# Fitting a nanobody to a YlmC/YmxH sporulation protein

How does a binder grip a surface where greasy side chains lie beside charged ones and exposed backbone needs hydrogen-bond partners? That is the problem posed by this site on a YlmC/YmxH family sporulation protein from the Terrabacteria group.

The target: MYLSELQNKDIISVKTGINLGRIIDAEVDMNGHIINIVAENKKIFRKVWKNSEITFTFNDISKIGTDCILVNK

The starting nanobody: QVQLQESGGGLVQPGGSLRLSCAASGLGDSKYIIGWFRQAPGKEREFVAMIFWNDGYTDYADSVKGRFTISRDNGKNTVYLQMDSLKPEDTAVYYCAAKLLSDGNYRKASEYASWGQGTQVTVSS

Structure prediction before any mutation:
Amino acid sequence: MYLSELQNKDIISVKTGINLGRIIDAEVDMNGHIINIVAENKKIFRKVWKNSEITFTFNDISKIGTDCILVNK
Amino acid sequence: QVQLQESGGGLVQPGGSLRLSCAASGLGDSKYIIGWFRQAPGKEREFVAMIFWNDGYTDYADSVKGRFTISRDNGKNTVYLQMDSLKPEDTAVYYCAAKLLSDGNYRKASEYASWGQGTQVTVSS
Repeated sequence: MYLSELQNKDIISVKTGINLGRIIDAEVDMNGHIINIVAENKKIFRKVWKNSEITFTFNDISKIGTDCILVNK
Repeated sequence: QVQLQESGGGLVQPGGSLRLSCAASGLGDSKYIIGWFRQAPGKEREFVAMIFWNDGYTDYADSVKGRFTISRDNGKNTVYLQMDSLKPEDTAVYYCAAKLLSDGNYRKASEYASWGQGTQVTVSS
């Protein structure tokens, strides 16, 4: 599975029901392991660009579906 | 244009069961979430359950977990809410609703753009 395929999915918090956006970056260690995933929701709230980034790990993922990634955050 | 029609409401004794149906049309190829909400007299509309139309993922309000089951009919564009172990506090008008997956919060009624007319569920001894 390519990272670009994951980037095309909406990330949904199962704890809150909120769409957290889509994957924009990943932190990789020196052995090539992904240790963090960065997501961003680019929705403008009242024309302010703030704290729309969230970081999680593969352990936070409960399911990868066709349209979405479900996370326990 | 998304259209939703609820059916299956009625009067039932405590501990009984009902199955609500939501016939959906006009979804096309779009990515939808179908939700059930309920409104008791004097209260605001509250989240009950939801299903991702394509993925089939479901979620429930804590007050109905283990008693209610949301499902989808593969061939009829119909979503069901099976309500078991009904209690008097489940008495409400039940609404089927649809929203696009792409943003917002699936637990908030204000995020849903399309609504049915509702079906009354009454749980009374």

All structures and effects here are model-based predictions, untested by experiment. Numbering is sequential along each chain, with no antibody scheme. Each mutant is built on and compared with the template, the best design so far.

## D103Q + N105Y

In the binder's CDR3, D103 forms a salt bridge with target K43, while N105 hydrogen-bonds to the backbone of target T16 and rests against G17 and I18. The double substitution is predicted to reduce affinity. The mutant has no reliable pose, and either change could be responsible.

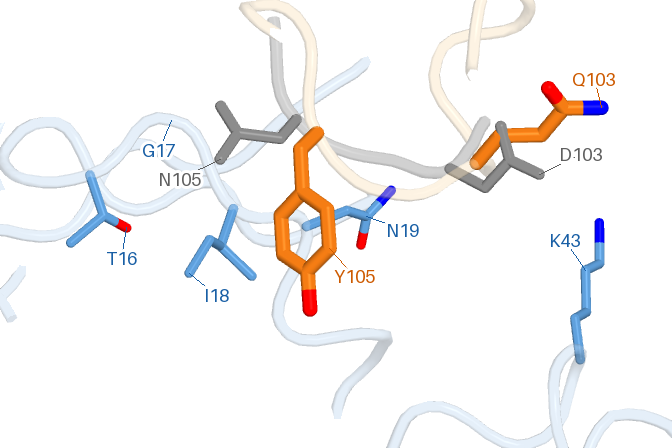
D103Q + N105Y near target T16, G17, I18, N19 and K43, with old side chains gray, new ones orange and target residues blue. Each close-up shows one of several predicted models, with close polar atoms joined by dashes; a bond that most other predictions lack is treated as absent in the text.

## F52H + D103S

F52, in CDR2, sits against the target's hydrophobic I12, C68 and L70, and D103 pairs with K43. F52H + D103S is likely a setback for predicted binding. No convincing complex emerges, and this mutant alone cannot separate a more polar ring from a lost charge.

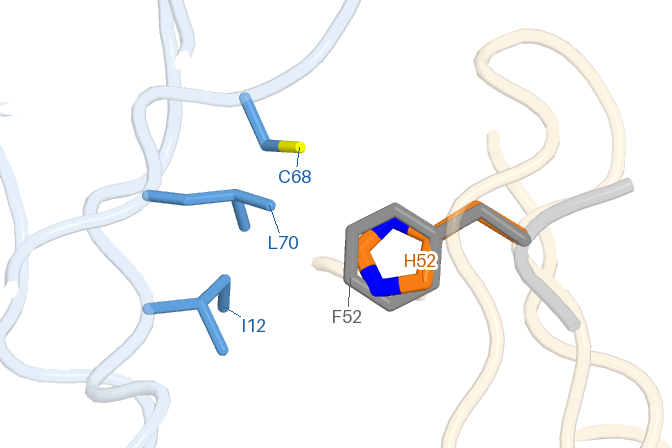
F52H beside target I12, C68 and L70.

## D103T

Here only D103, the partner of target K43, changes. One would expect this variant to bind about as tightly as the template, which stays in place. Threonine gives up the salt bridge and merely grazes target N19. The ion pair seems dispensable, perhaps because water competes well for both charges.

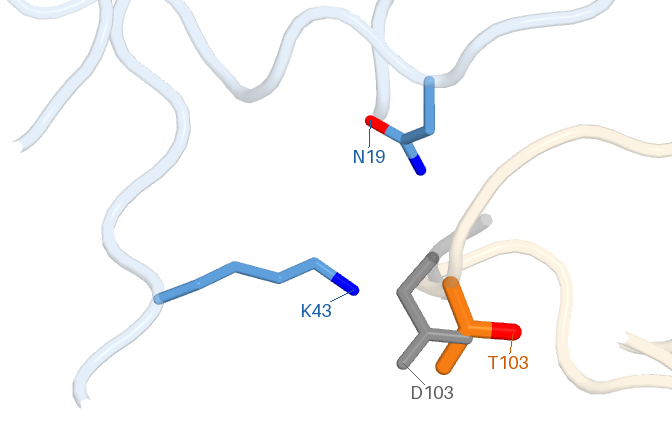
D103T with target N19 and K43.

## D55N

D55 in CDR2 lies against target G65 and T66 and hydrogen-bonds to the backbone of T66 and D67, despite the nearby negative charge of D67. D55N renders the binder far less potent in the prediction, with no dependable pose. Asparagine keeps the shape but trades an acceptor oxygen for a donor. A charged carboxylate probably suits this loop's backbone NH groups well enough to outweigh the repulsion.

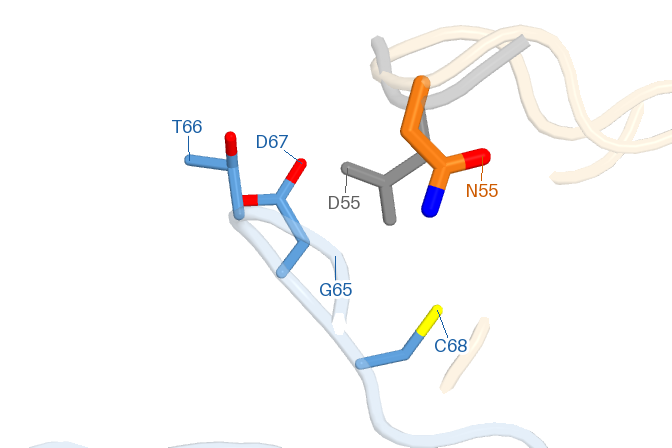
D55N at target G65, T66, D67 and C68.

## Y106K

Y106 in CDR3 contacts target I12 and G17 and makes a backbone-to-backbone hydrogen bond with G17. The Y106K substitution lowers predicted affinity, and the binder's placement becomes uncertain. Lysine could make the same backbone bond, so the likelier loss is the ring's cover over I12.

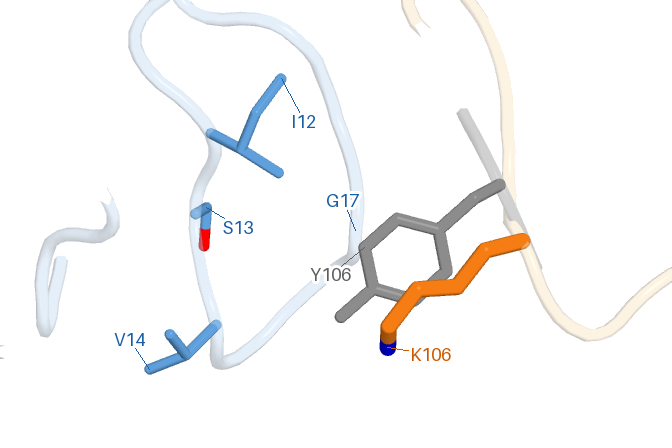
Y106K near target I12, S13, V14 and G17.

## F52H

The binder's F52, which covers target I12, C68 and L70, now changes by itself. F52H is likely a step back for modelled binding, again without a trustworthy pose. This change is thus enough to cause a loss without D103S, presumably because histidine brings polar nitrogens onto a nonpolar patch.

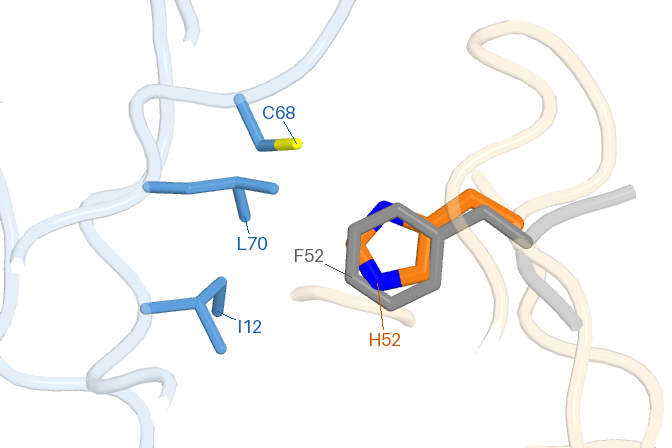
F52H alone, with target I12, C68 and L70.

## K31L + D55S

K31 in CDR1 forms a salt bridge with target D67, and D55 holds the backbone of the same loop. One would expect this variant to bind far more weakly than the template. It finds no settled position. Losing the carboxylate could be sufficient, as D55N suggests, so the cost of K31L is unknown.

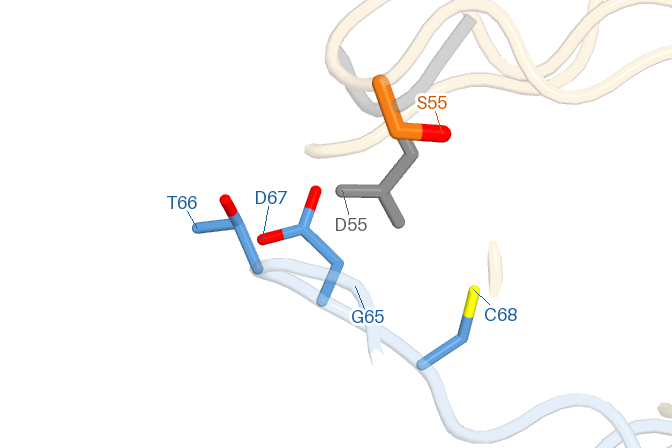
D55S, laid onto the earlier design's pose, near target G65, T66, D67 and C68.

## S102N + E111D

S102 in CDR3 hydrogen-bonds through its backbone to target N19, while E111, in the same loop, has no lasting target contact. Together the changes render the binder much more potent in the model, and this mutant becomes the template. N102 keeps the backbone bond and D111 still makes no steady contact, so these contacts do not explain the gain. The pair might stabilize the shape of CDR3, but neither change can be credited separately.

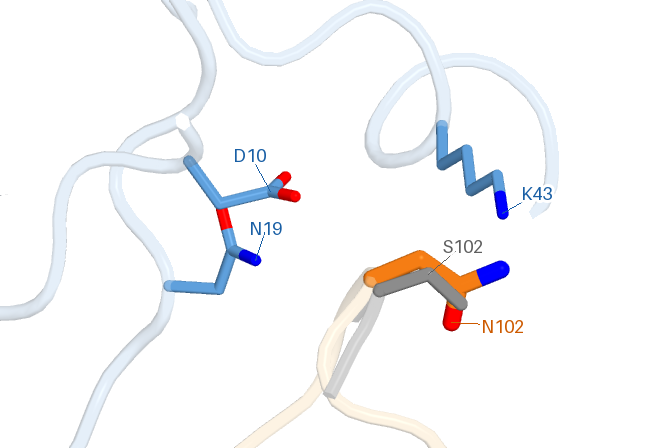
S102N with target D10, N19 and K43.

## G104R

G104 in CDR3 pairs its backbone with that of target N19. The G104R substitution sharply reduces computed affinity. That bond survives, and binder L101 gains contact with target D10, but the neighbors suffer: N102 loses its bond to N19, D103 its close contact with K43, and N105 its bond to T16. The loop may need a backbone geometry that glycine adopts most easily.

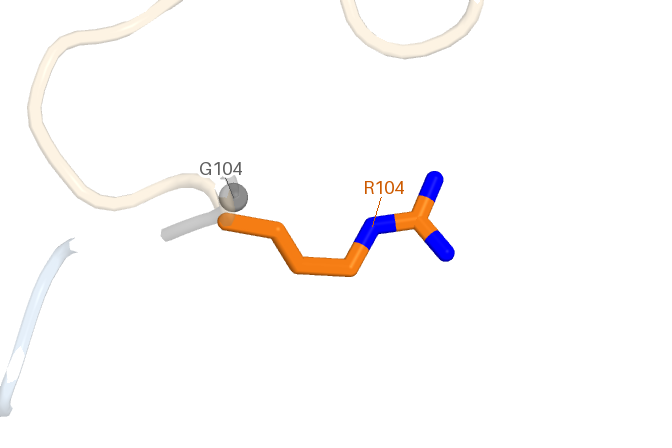
G104R, with no target residue close enough to be drawn.

## D55R

In the current template, D55 nestles against target G65 through C68 and bonds to the backbone of T66, D67 and C68. D55R is likely a major setback for predicted binding. Arginine manages only a hydrogen bond to T66, while binder N54 and L101 lose their contacts with D67. A positive charge looks attractive beside D67, but arginine's side chain cannot accept hydrogen bonds, which is apparently what this loop requires.

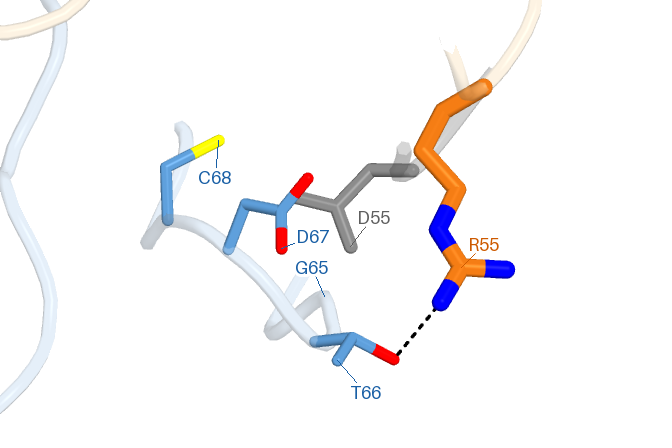
D55R at target G65, T66, D67 and C68.

## G104Y + R107K

G104 pairs with the target's N19 backbone. R107, also in CDR3, bonds to the backbone of target V14 and K15 and leans on T16. One would expect this variant to bind much more weakly than the template. Yet the backbone bonds persist, Y104 reaches target I18 and I44, and K107 adds G17, so the contacts offer no explanation. G104R makes the loss of glycine a suspect, though R107K may contribute.

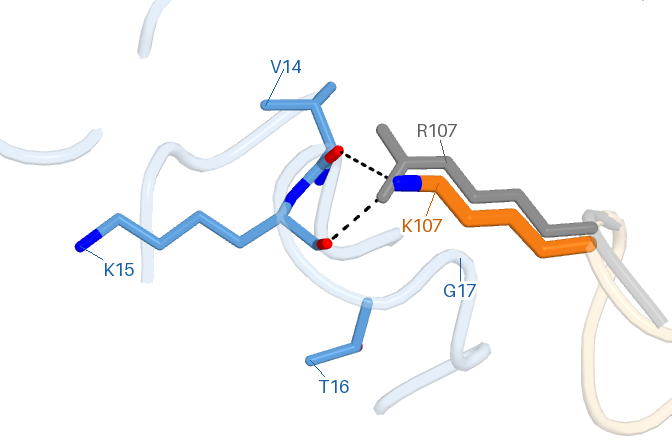
R107K beside target V14, K15, T16 and G17.

## Y57F

In the template, Y57 of CDR2 lies against target K63, G65, C68 and L70 and hydrogen-bonds to the I64 backbone. Y57F renders the binder more potent by prediction and is carried forward into the template. The hydrogen bond goes, but the ring keeps its neighbors and now rests on I64 too, while binder L101 gains contact with C68. Removing the hydroxyl probably lets the ring settle more snugly and avoids stripping water from a polar group.

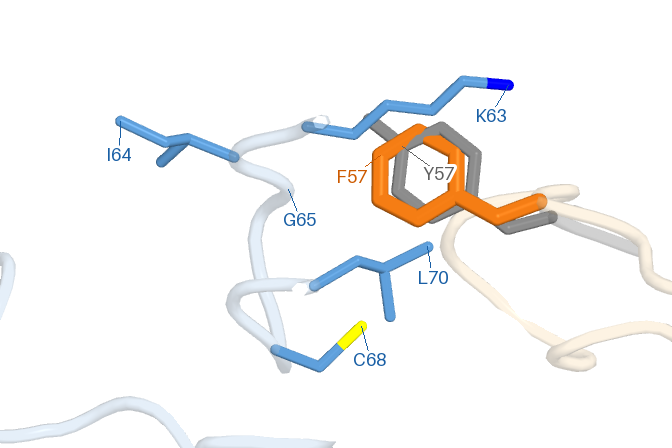
Y57F with target K63, I64, G65, C68 and L70.

## F57I

The binder's F57 spans target K63, I64, G65, C68 and L70. The F57I substitution is predicted to reduce affinity greatly. Isoleucine reaches only K63 and L70. Nearby, binder D55 gains a bond to T66 but loses its bond to the C68 backbone and its close fit against D67. Hydrophobicity alone seems insufficient without a broad, flat ring.

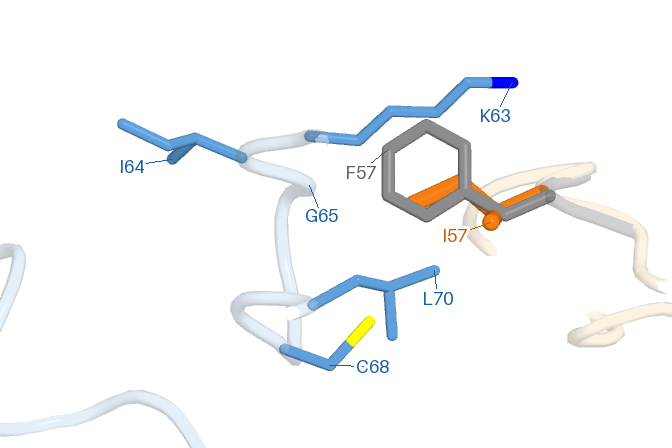
F57I with target K63, I64, G65, C68 and L70.

## K31A + L101F

K31 pairs with target D67, though it is also near the positive R22. L101 in CDR3 fits against target I12, D67 and C68, and its backbone bonds to N19. This combination is likely a large setback for computed binding, and it yields no credible pose. A lost salt bridge, a ring crowding leucine's space, or both could be the cause.

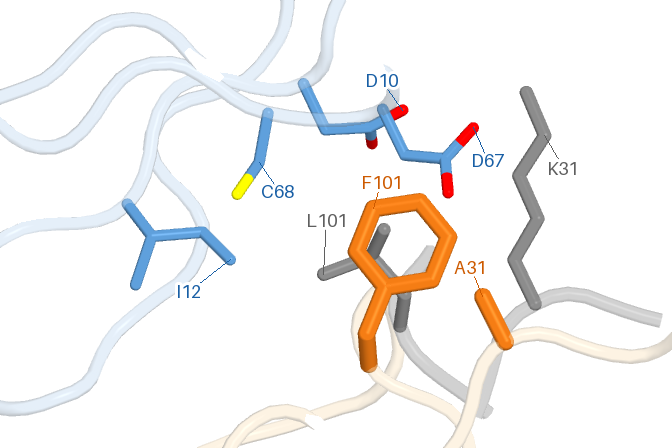
K31A + L101F near target D10, I12, D67 and C68.

## F57H

This change puts a different ring in place of F57, which covers target K63 through G65, C68 and L70. One would expect the variant to bind more weakly than the template. Histidine retains only L70, and binder L101 loses C68. A smaller, more polar ring appears to fill this space poorly.

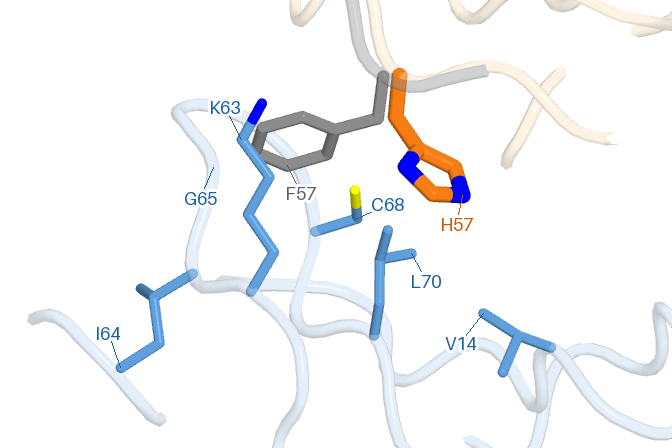
F57H with target V14, K63, I64, G65, C68 and L70.

## F57G + R107K

F57 covers the target surface around C68 and L70, while R107 holds the V14 and K15 backbone and contacts T16. The pair renders the binder far less potent in the model. Glycine only brushes K63 and L70, though binder D55 gains a backbone bond to K63. K107 keeps arginine's contacts and adds G17. The missing ring is the likelier cause, but R107K is never tested alone.

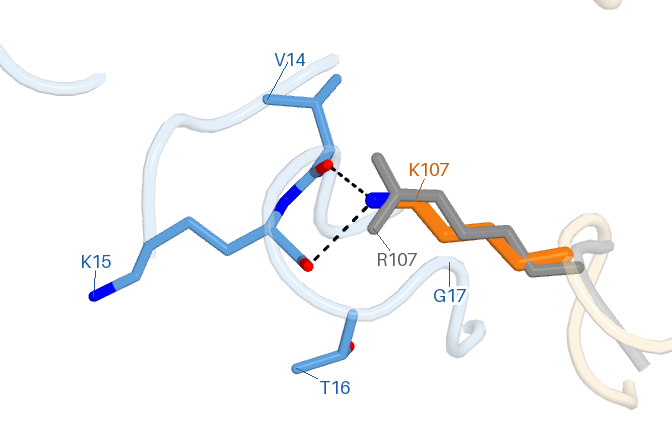
R107K with target V14, K15, T16 and G17.

## What this target wants

The best design carries Y57F + S102N + E111D. It has a confidently modelled interface and is predicted to bind far better than the starting nanobody.

Its sequence: QVQLQESGGGLVQPGGSLRLSCAASGLGDSKYIIGWFRQAPGKEREFVAMIFWNDGFTDYADSVKGRFTISRDNGKNTVYLQMDSLKPEDTAVYYCAAKLLNDGNYRKASDYASWGQGTQVTVSS

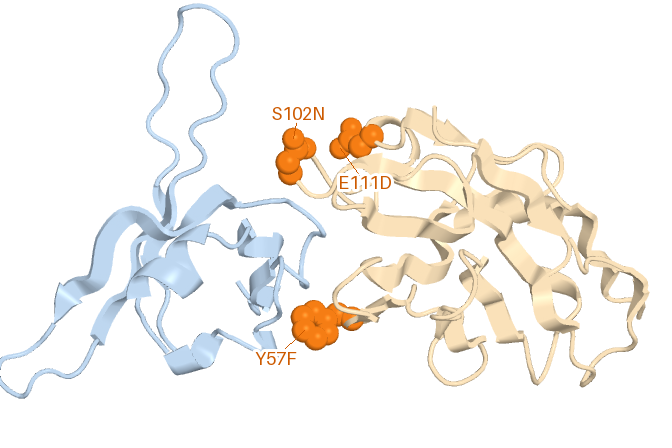
The final complex, with the target pale blue, the binder pale orange and side chains that differ from the start as orange spheres.

The predictions favor nonpolar cover over the target's I12, C68 and L70. That means phenylalanine at binder positions 52 and 57, with L101 and Y106 alongside. Avoid histidine at 52 or 57, isoleucine at 57 and lysine at 106.

They also favor satisfying the target's backbone. Binder position 55 wants aspartate for the loop around target T66 and D67, despite the like charge, and neither asparagine nor arginine substitutes. CDR3 bonds along the target from V14 to N19 and does best with glycine at 104, where bulk is best avoided. Keep N102 and D111 together, since their gain is seen only as a pair.

The binder's salt bridge from D103 to target K43 appears optional. K31, L101, N105 and R107 are changed only in combinations, so keeping them is prudent, although their individual worth remains unresolved.